# Side-chain swaps in a nanobody against a SnoaL-like protein

The target was a bacterial SnoaL-like domain-containing protein: MDLDILTQPAVRLAIEALQHGDHAGWMAQFSADATLTDDGLPANFHKFSEHAMGHERFTSIDRVENHGLDVYGGFHSDRWGDFNTYFKFQLDVNGKIRQLDIGQDS

The starting binder was a 119-residue nanobody, numbered sequentially rather than by an antibody scheme: EVQLVESGGGLVQAGGSLRLSCAASGFTVSSYIMGWYRQAPGKQRVVVASINRNGIINYANSVKGRFTISRDNAKNTVYLQMNSLKPEDTAVYYCARLLNTFLGEVDSWGQGTQVTVSS

Predicted complex (target, then binder):
Amino acid sequence: MDLDILTQPAVRLAIEALQHGDHAGWMAQFSADATLTDDGLPANFHKFSEHAMGHERFTSIDRVENHGLDVYGGFHSDRWGDFNTYFKFQLDVNGKIRQLDIGQDS
Amino acid sequence: EVQLVESGGGLVQAGGSLRLSCAASGFTVSSYIMGWYRQAPGKQRVVVASINRNGIINYANSVKGRFTISRDNAKNTVYLQMNSLKPEDTAVYYCARLLNTFLGEVDSWGQGTQVTVSS
């Protein structure tokens, strides 16, 4: 999978960590107070991070929008199988991810 | 009290069709992620289809093109139309209300309805 399409460094490093199940590398890209939504509803960021690492990953990066912050692609979950997803990132002034919005894309 | 009541299961020959219904009470189906799961004998309960609050639908690969999830907000009911049924579709089918997609947390299950597909 070619991650060079991911032009925002925090986004590329976060998705790279996700692809390798690297919990520490993933967390390093987020602010201490980072928030998560799942399908538009608040979700527990730390619980998602623990569950996803080693079990969920992109299978393709189909497009990137919003200046490198909105990532769309095919996604695999060990529990749920394959589906299309979006990961939409918001950065703070220090370049850390302060909010992640994820959900199913059709 | 949240309740999910499935109906529409039964015995059908391979190639046939069934429509499952999930009548919900105690909440509004359009305000949640709703899903259909199935559990074959000796197997884990697995997701078959889901519909989120915005109407975005996902299907397990094994049922794509054959099964259709829909909802009727006026009747507070979710449906699973199952076409071109195969013996491997035999399972207990459960309606579920999900808290989230990626974690896959289910906070309410129906009692299930049996679907048996004979060859």
């Amino acid at each position: 999978m070619d991650l060079d399409i991911l032009t925002q460094p925090a986004v590329r490093l976060a998705i790279e960590a996700l692809q390798h199940g690297d919990h520490a590398g993933w967390m390093a890209q987020f602010s201490a107070d980072a928030t998560l939504t799942d399908d538009g509803l608040p979700a527990n960021f730390h619980k998602f991070s623990e569950h996803a690492m080693g079990h969920e990953r992109f299978t393709s990066i189909d497009r990137v929008e919003n200046h490198g912050l909105d990532v769309y692609g095919g996604f695999h979950s060990d529990r749920w199988g394959d589906f299309n997803t979006y990961f939409k990132f918001q950065l703070d002034v220090n370049g850390k991810i302060r909010q992640l919005d994820i959900g199913q894309d059709s | 009290e949240v309740q999910l009541v499935e109906s529409g299961g039964g015995l059908v020959q391979a190639g046939g069709s069934l429509r499952l219904s999930c009548a919900a009470s105690g909440f509004t189906v359009s305000s949640y992620i709703m899903g259909w799961y199935r559990q074959a004998p000796g197997k884990q309960r697995v997701v078959v289809a889901s519909i989120n609050r915005n109407g975005i639908i996902n299907y397990a690969n094994s049922v794509k093109g054959r099964f259709t999830i829909s909802r009727d907000n006026a009747k507070n009911t979710v449906y699973l139309q199952m076409n071109s049924l195969k013996p491997e579709d035999t399972a207990v089918y459960y309606c579920a209300r999900l808290l989230n997609t990626f974690l896959g947390e289910v906070d309410s299950w129906g009692q299930g309805t049996q679907v048996t597909v004979s060859s």

The site combined acidic Asp38 and Asp39, nonpolar Trp80, Phe83 and Ile102, and a helix bearing Lys47, Phe48 and His51. The nanobody approached it mainly through its CDR2 and CDR3 loops. All structures and outcomes here are model predictions, not experimental findings. Each mutant was built from, and compared with, the best design so far, called the baseline.

## 1. Asn100Ile

In CDR3, Asn100 rested against target Asp38. The mutant was predicted to bind much more weakly. It could not be placed reliably on the target, perhaps because a branched hydrocarbon suited the neighboring carboxylate less than an amide did.

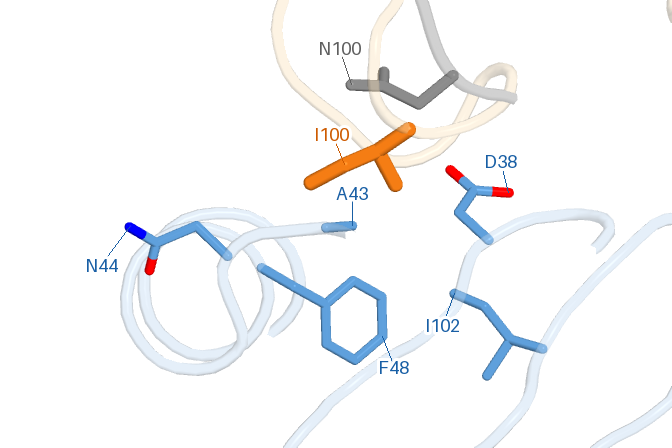
Asn100Ile, with the old side chain gray, the new one orange, and target residues including Asp38, Ala43 and Asn44 blue. Here and below, any dashes link polar atoms that lie close in one sampled model; only those that persist from model to model count as bonds in the text.

## 2. Ile57Thr/Asn58Leu/Thr101Ser

In CDR2, Ile57 had no lasting contact, while Asn58 touched target Phe83 and hydrogen-bonded to Gln104. In CDR3, Thr101 touched target Gln104 and made backbone hydrogen bonds to Asp38 and Trp80.

This mutant was a better predicted binder and became the baseline. Leu58 lay against target Trp80, Phe83 and Gln104, Ser101 added a hydrogen bond to target Asp39, and Thr57 grazed target Gln104. Covering aromatic surface or pairing with the acid may have helped, but no swap was tested alone.

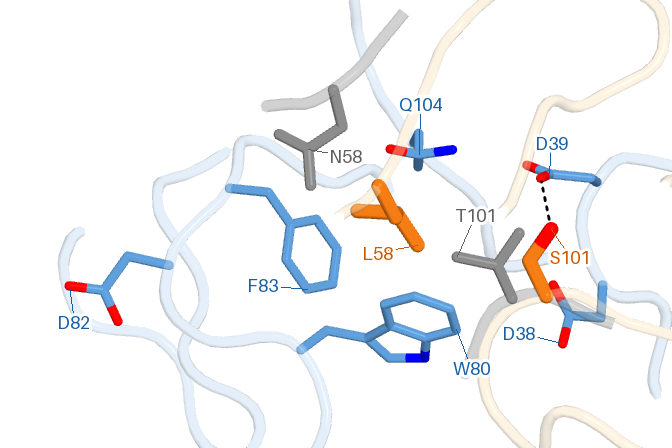
Thr101Ser and Asn58Leu with target Asp38, Asp39, Trp80, Phe83 and Gln104.

## 3. Phe102Leu

Phe102 of CDR3 sat among target Asp38, Phe48, Phe75, Phe83, Phe87, Ile102 and Gly103, its backbone bonded to Asp38. With leucine, the nanobody was predicted to bind much more tightly, and the swap was kept.

Leu102 gave up target Phe48, Phe75 and Phe87 but added backbone hydrogen bonds to target Arg79 and Trp80. Binder Asn100 also gained a bond to the backbone of target Pro42, although binder Ser101 lost its bonds to target Asp39 and Trp80. A smaller nonpolar group probably let the loop settle better around this pocket.

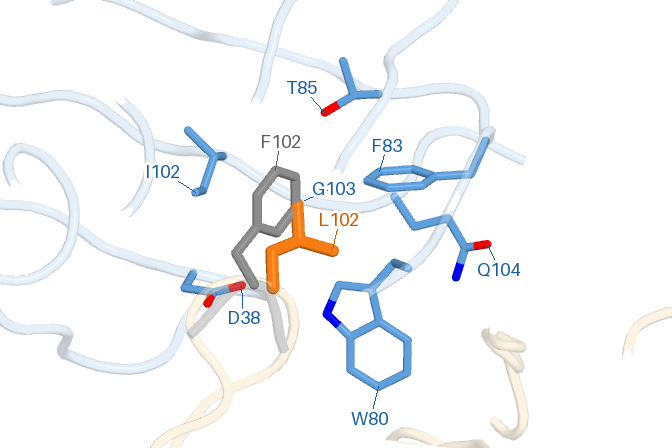
Phe102Leu amid target Asp38, Trp80, Phe83 and Ile102.

## 4. Ile56Arg

Ile56 in CDR2 only brushed target Gln104 and Ser106. The swap was predicted to be neutral and was not retained. Arginine hydrogen-bonded to the backbone of target Gln104, but at the interface's edge such a bond may do little more than replace one to water.

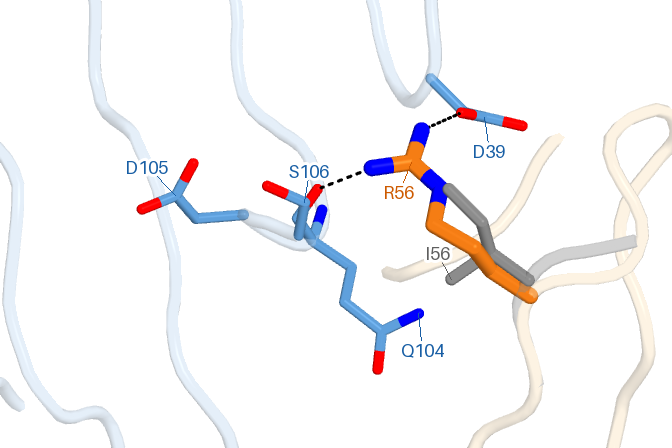
Ile56Arg near target Gln104, Asp105 and Ser106.

## 5. Asn100Met

Binder Asn100 now touched target Asp38 and Ala43 and bonded to the Pro42 backbone. Methionine was predicted to be strongly deleterious. As with isoleucine, no dependable complex emerged, suggesting that this position needed a compact polar group.

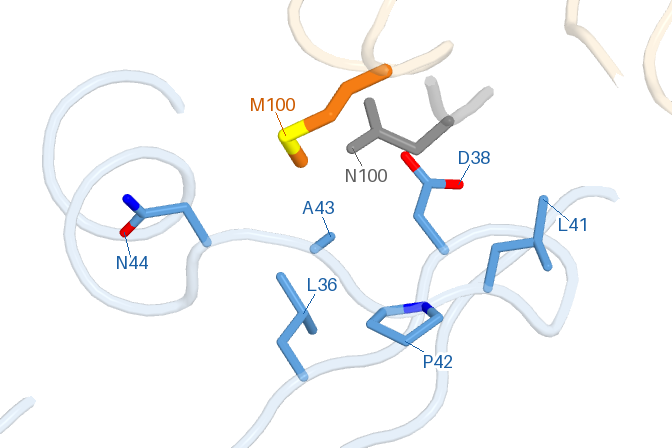
Asn100Met beside target Asp38, Pro42 and Ala43.

## 6. Leu58Ile

Leu58 of CDR2 contacted target Trp80, Phe83 and Gln104. Its isomer gave a far poorer predicted binder. Ile58 met the same partners, but binder Thr57 and Asn100 lost their hydrogen bonds to target Gln104 and Pro42, respectively. Branching closer to the backbone may have shifted the fit, though the contacts hardly explain so large a decline.

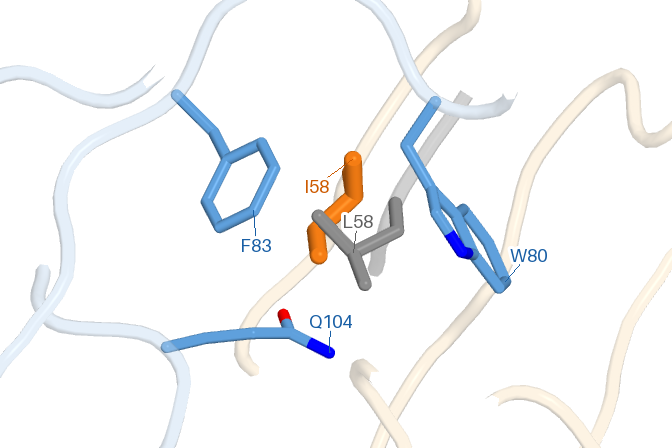
Leu58Ile with target Trp80, Phe83 and Gln104.

## 7. Gly104Ala

Gly104 in CDR3 made glancing contact with target Asp38 and Arg79. Alanine was predicted to be beneficial and joined the baseline.

Ala104 also skimmed target Trp80. Binder Leu103 reached target Asn44, framework Lys64 moved its hydrogen bond from the backbone of target Asp82 to that of Trp80, and binder Ser50 left that tryptophan. With so little direct contact, alanine may have acted by restricting the loop's flexibility.

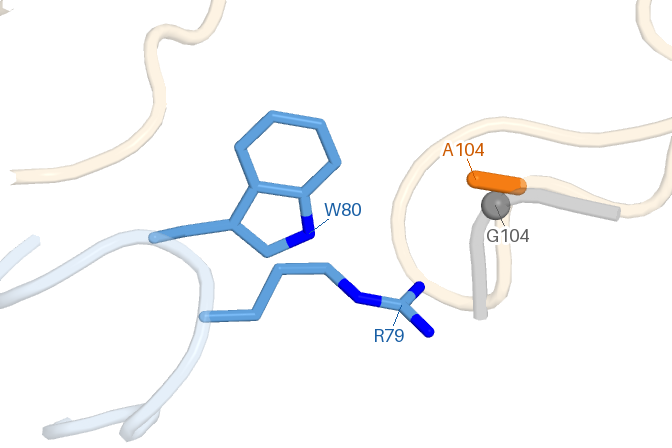
Gly104Ala next to target Arg79 and Trp80.

## 8. Thr57Arg

Thr57 in CDR2 scarcely reached target Gln104. Arginine was predicted to be tolerated, without advantage, so threonine stayed. The contact remained marginal, suggesting that this side chain mostly faced solvent.

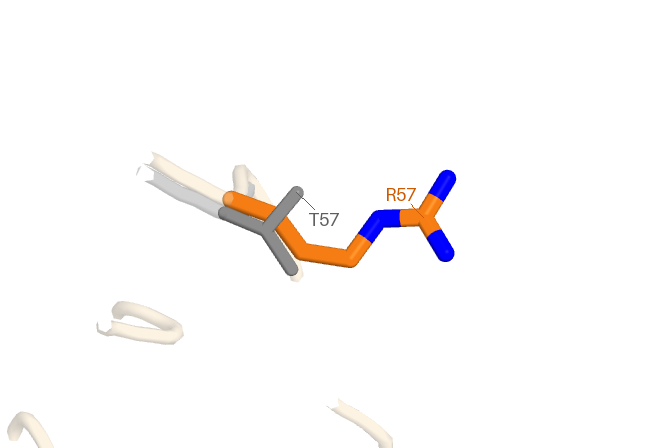
Thr57Arg, with no target residue near enough to draw.

## 9. Arg53Tyr

Arg53 of CDR2 lay against target Leu41 and hydrogen-bonded to the Asp39 backbone. The swap was predicted to be severely damaging. Tyrosine preserved both interactions, yet binder Ile33, Asn100 and Leu103 lost contacts elsewhere. The rigid ring may have displaced the loops, or the positive charge may have mattered near the target's aspartates.

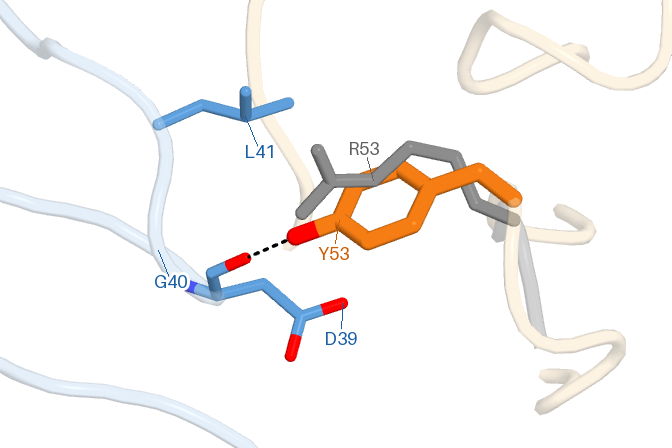
Arg53Tyr alongside target Asp39, Gly40 and Leu41.

## 10. Leu103Trp

In CDR3, Leu103 touched target Asn44, Lys47 and Phe48, and its backbone bonded to Asp38 and Arg79. The tryptophan mutant was predicted to bind far more weakly. Trp103 met target Lys47 and His51 but lost Asn44, Phe48 and the bond to Asp38. Its bulk plausibly pushed the loop out of position.

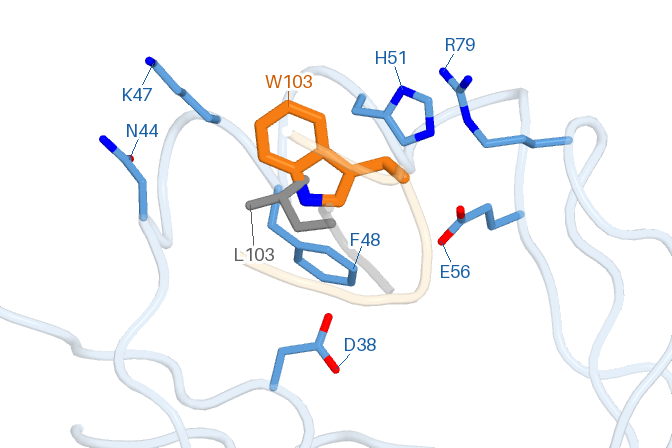
Leu103Trp among target Asn44, Lys47, Phe48 and His51.

## 11. Leu58Arg/Asn100Gly/Glu105Asp

Binder Leu58 touched target Trp80 and Gln104, and Asn100 engaged target Asp38, Pro42 and Ala43. Glu105 of CDR3 lay against target Lys47 and bonded to the Asn44 backbone. The combination was a much poorer predicted binder.

Arg58 kept leucine's partners and added target Phe83, and Asp105 formed a salt bridge with target Lys47, but Gly100 merely grazed target Asp38. Losing the asparagine was a likely contributor, although its effect was not isolated.

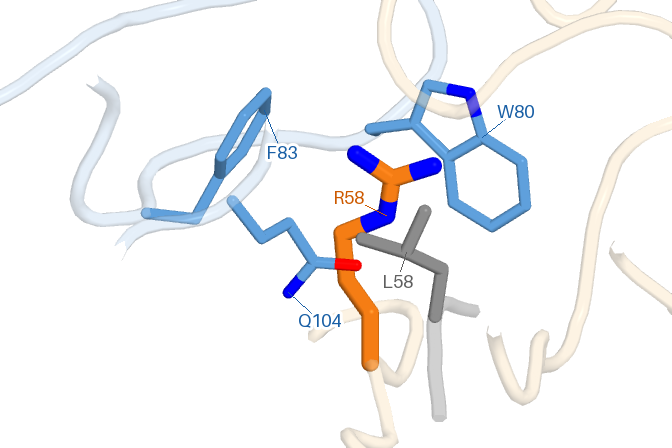
Leu58Arg with target Trp80, Phe83 and Gln104.

## 12. Glu105Asp

Binder Glu105, spanning target Asn44 and Lys47, was next shortened on its own. The change was predicted to be neutral, and the baseline stood. A salt bridge to target Lys47 perhaps offset the lost bond to Asn44. This pointed to the other swaps as the likelier cause of the preceding mutant's decline.

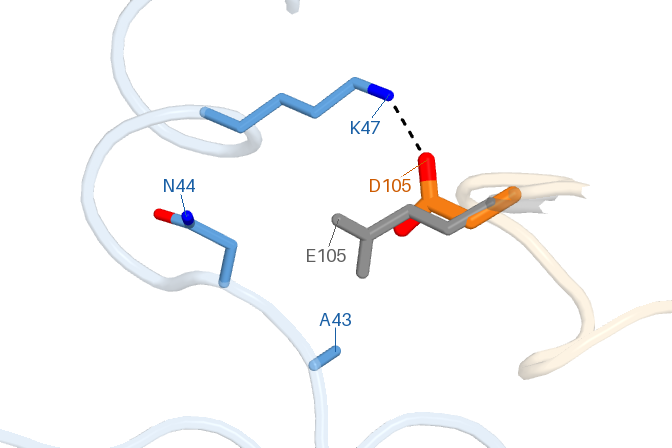
Glu105Asp near target Ala43, Asn44 and Lys47.

## 13. Ile33Asp/Leu99Ile/Leu103Phe

Ile33 of CDR1 rested on target Asp39 and Leu41. In CDR3, Leu99 brushed target Leu41 and Pro42, while Leu103 lay against target Asn44, Lys47 and Phe48. Together, the swaps were predicted to be highly deleterious.

Asp33 and Ile99 retained little or no contact. Like tryptophan, Phe103 reached target His51 and lost the backbone bond to Asp38. Ring bulk could have contributed, as could repulsion between binder Asp33 and target Asp39.

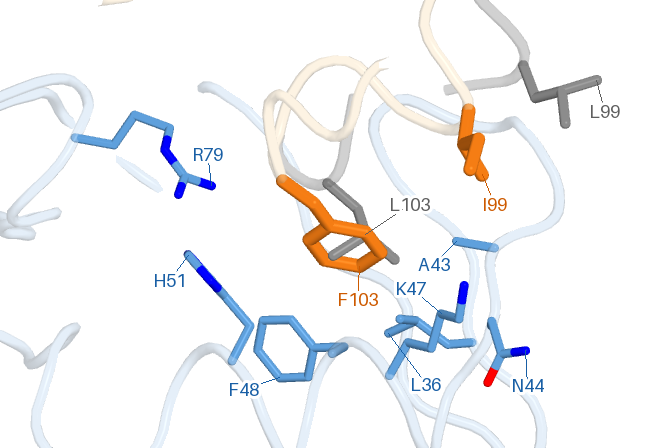
Leu103Phe and Leu99Ile with target Asn44, Lys47, Phe48 and His51.

## 14. Asn52Gln/Leu58Lys/Leu102Ile

Asn52 of CDR2 hydrogen-bonded to target Asp39, Leu58 touched target Trp80 and Gln104, and Leu102 filled the pocket by target Phe83. This mutant was predicted to bind much more weakly.

Most of these contacts survived, but Gln52 no longer nestled against target Asp39, and binder Ile102 lost the backbone bond to target Arg79. Binder Arg53 and Lys64 also lost hydrogen bonds. Several small misfits may have accumulated.

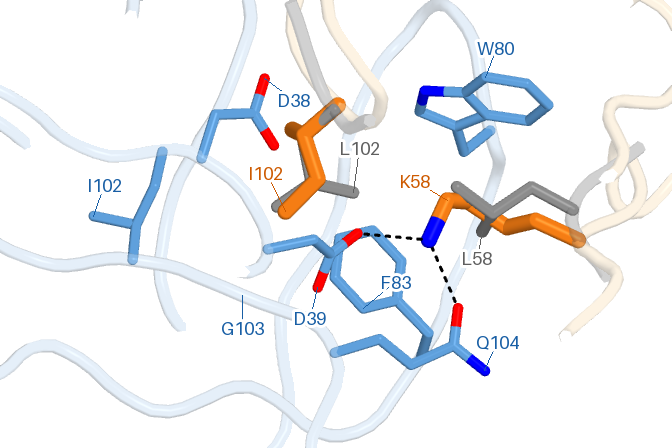
Leu102Ile and Leu58Lys with target Asp38, Trp80, Phe83 and Gln104.

## 15. Glu105Leu

Binder Glu105 still contacted target Asn44 and Lys47. Leucine was predicted to be very damaging, and the model found no convincing placement. Since aspartate had been tolerated, a carboxylate near the target lysine probably mattered more than side-chain length.

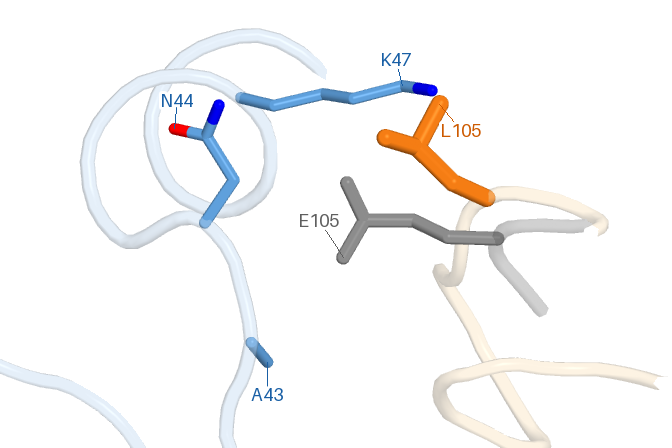
Glu105Leu, overlaid on the baseline pose, near target Asn44 and Lys47.

## 16. Asn52Ala/Leu99Trp/Glu105Ile

Binder Asn52 bonded to target Asp39, Leu99 skimmed target Leu41 and Pro42, and Glu105 met target Asn44 and Lys47. The result was a far poorer predicted binder, with no trustworthy arrangement to inspect. Removing the acid at position 105 might have sufficed, but the other swaps could not be cleared.

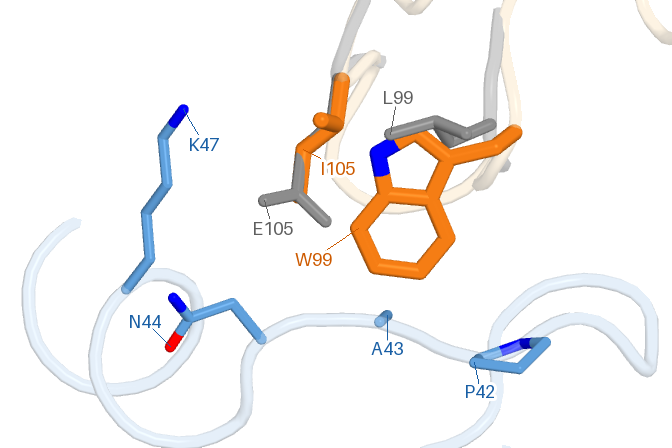
Glu105Ile and Leu99Trp, overlaid on the baseline pose, with target Pro42, Asn44 and Lys47.

## 17. Leu102Thr

Binder Leu102 sat against target Asp38, Phe83, Ile102 and Gly103. Threonine was predicted to be strongly deleterious. It added a hydrogen bond to target Asp38 but lost the other pocket contacts and the backbone bonds to Arg79 and Trp80. It was probably too small and polar for the cavity.

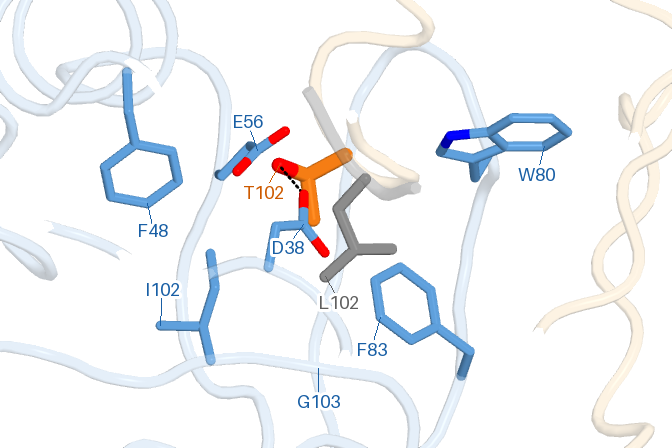
Leu102Thr amid target Asp38, Phe83, Ile102 and Gly103.

## What the target wants from a binder

The best design carried Ile57Thr/Asn58Leu/Thr101Ser/Phe102Leu/Gly104Ala. It had a confidently modelled interface and was predicted to bind much more tightly than the starting nanobody.

Its sequence was: EVQLVESGGGLVQAGGSLRLSCAASGFTVSSYIMGWYRQAPGKQRVVVASINRNGITLYANSVKGRFTISRDNAKNTVYLQMNSLKPEDTAVYYCARLLNSLLAEVDSWGQGTQVTVSS

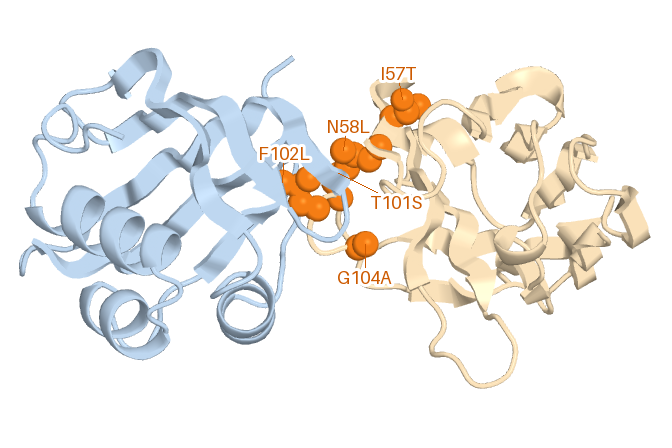
The final complex, with the target pale blue, the binder pale orange and the changed side chains as orange spheres.

The predictions favored an interface carried by binder residues 100–105, with backbone hydrogen bonds to target Asp38, Arg79 and Trp80. They preferred asparagine at 100, leucine in the pocket at 102, leucine against the helix at 103, alanine over glycine at 104, and either acid at 105 beside target Lys47. In CDR2, they favored Leu58 against target Trp80 and Arg53 beside target Asp39, while positions 56 and 57 accepted arginine without gain.

They disfavored nonpolar replacements at binder positions 100 and 105, aromatic rings at 53, 102 and 103, isoleucine at 58 and threonine at 102. In the central pocket, a medium-sized nonpolar side chain that let the backbone form its hydrogen bonds fared best.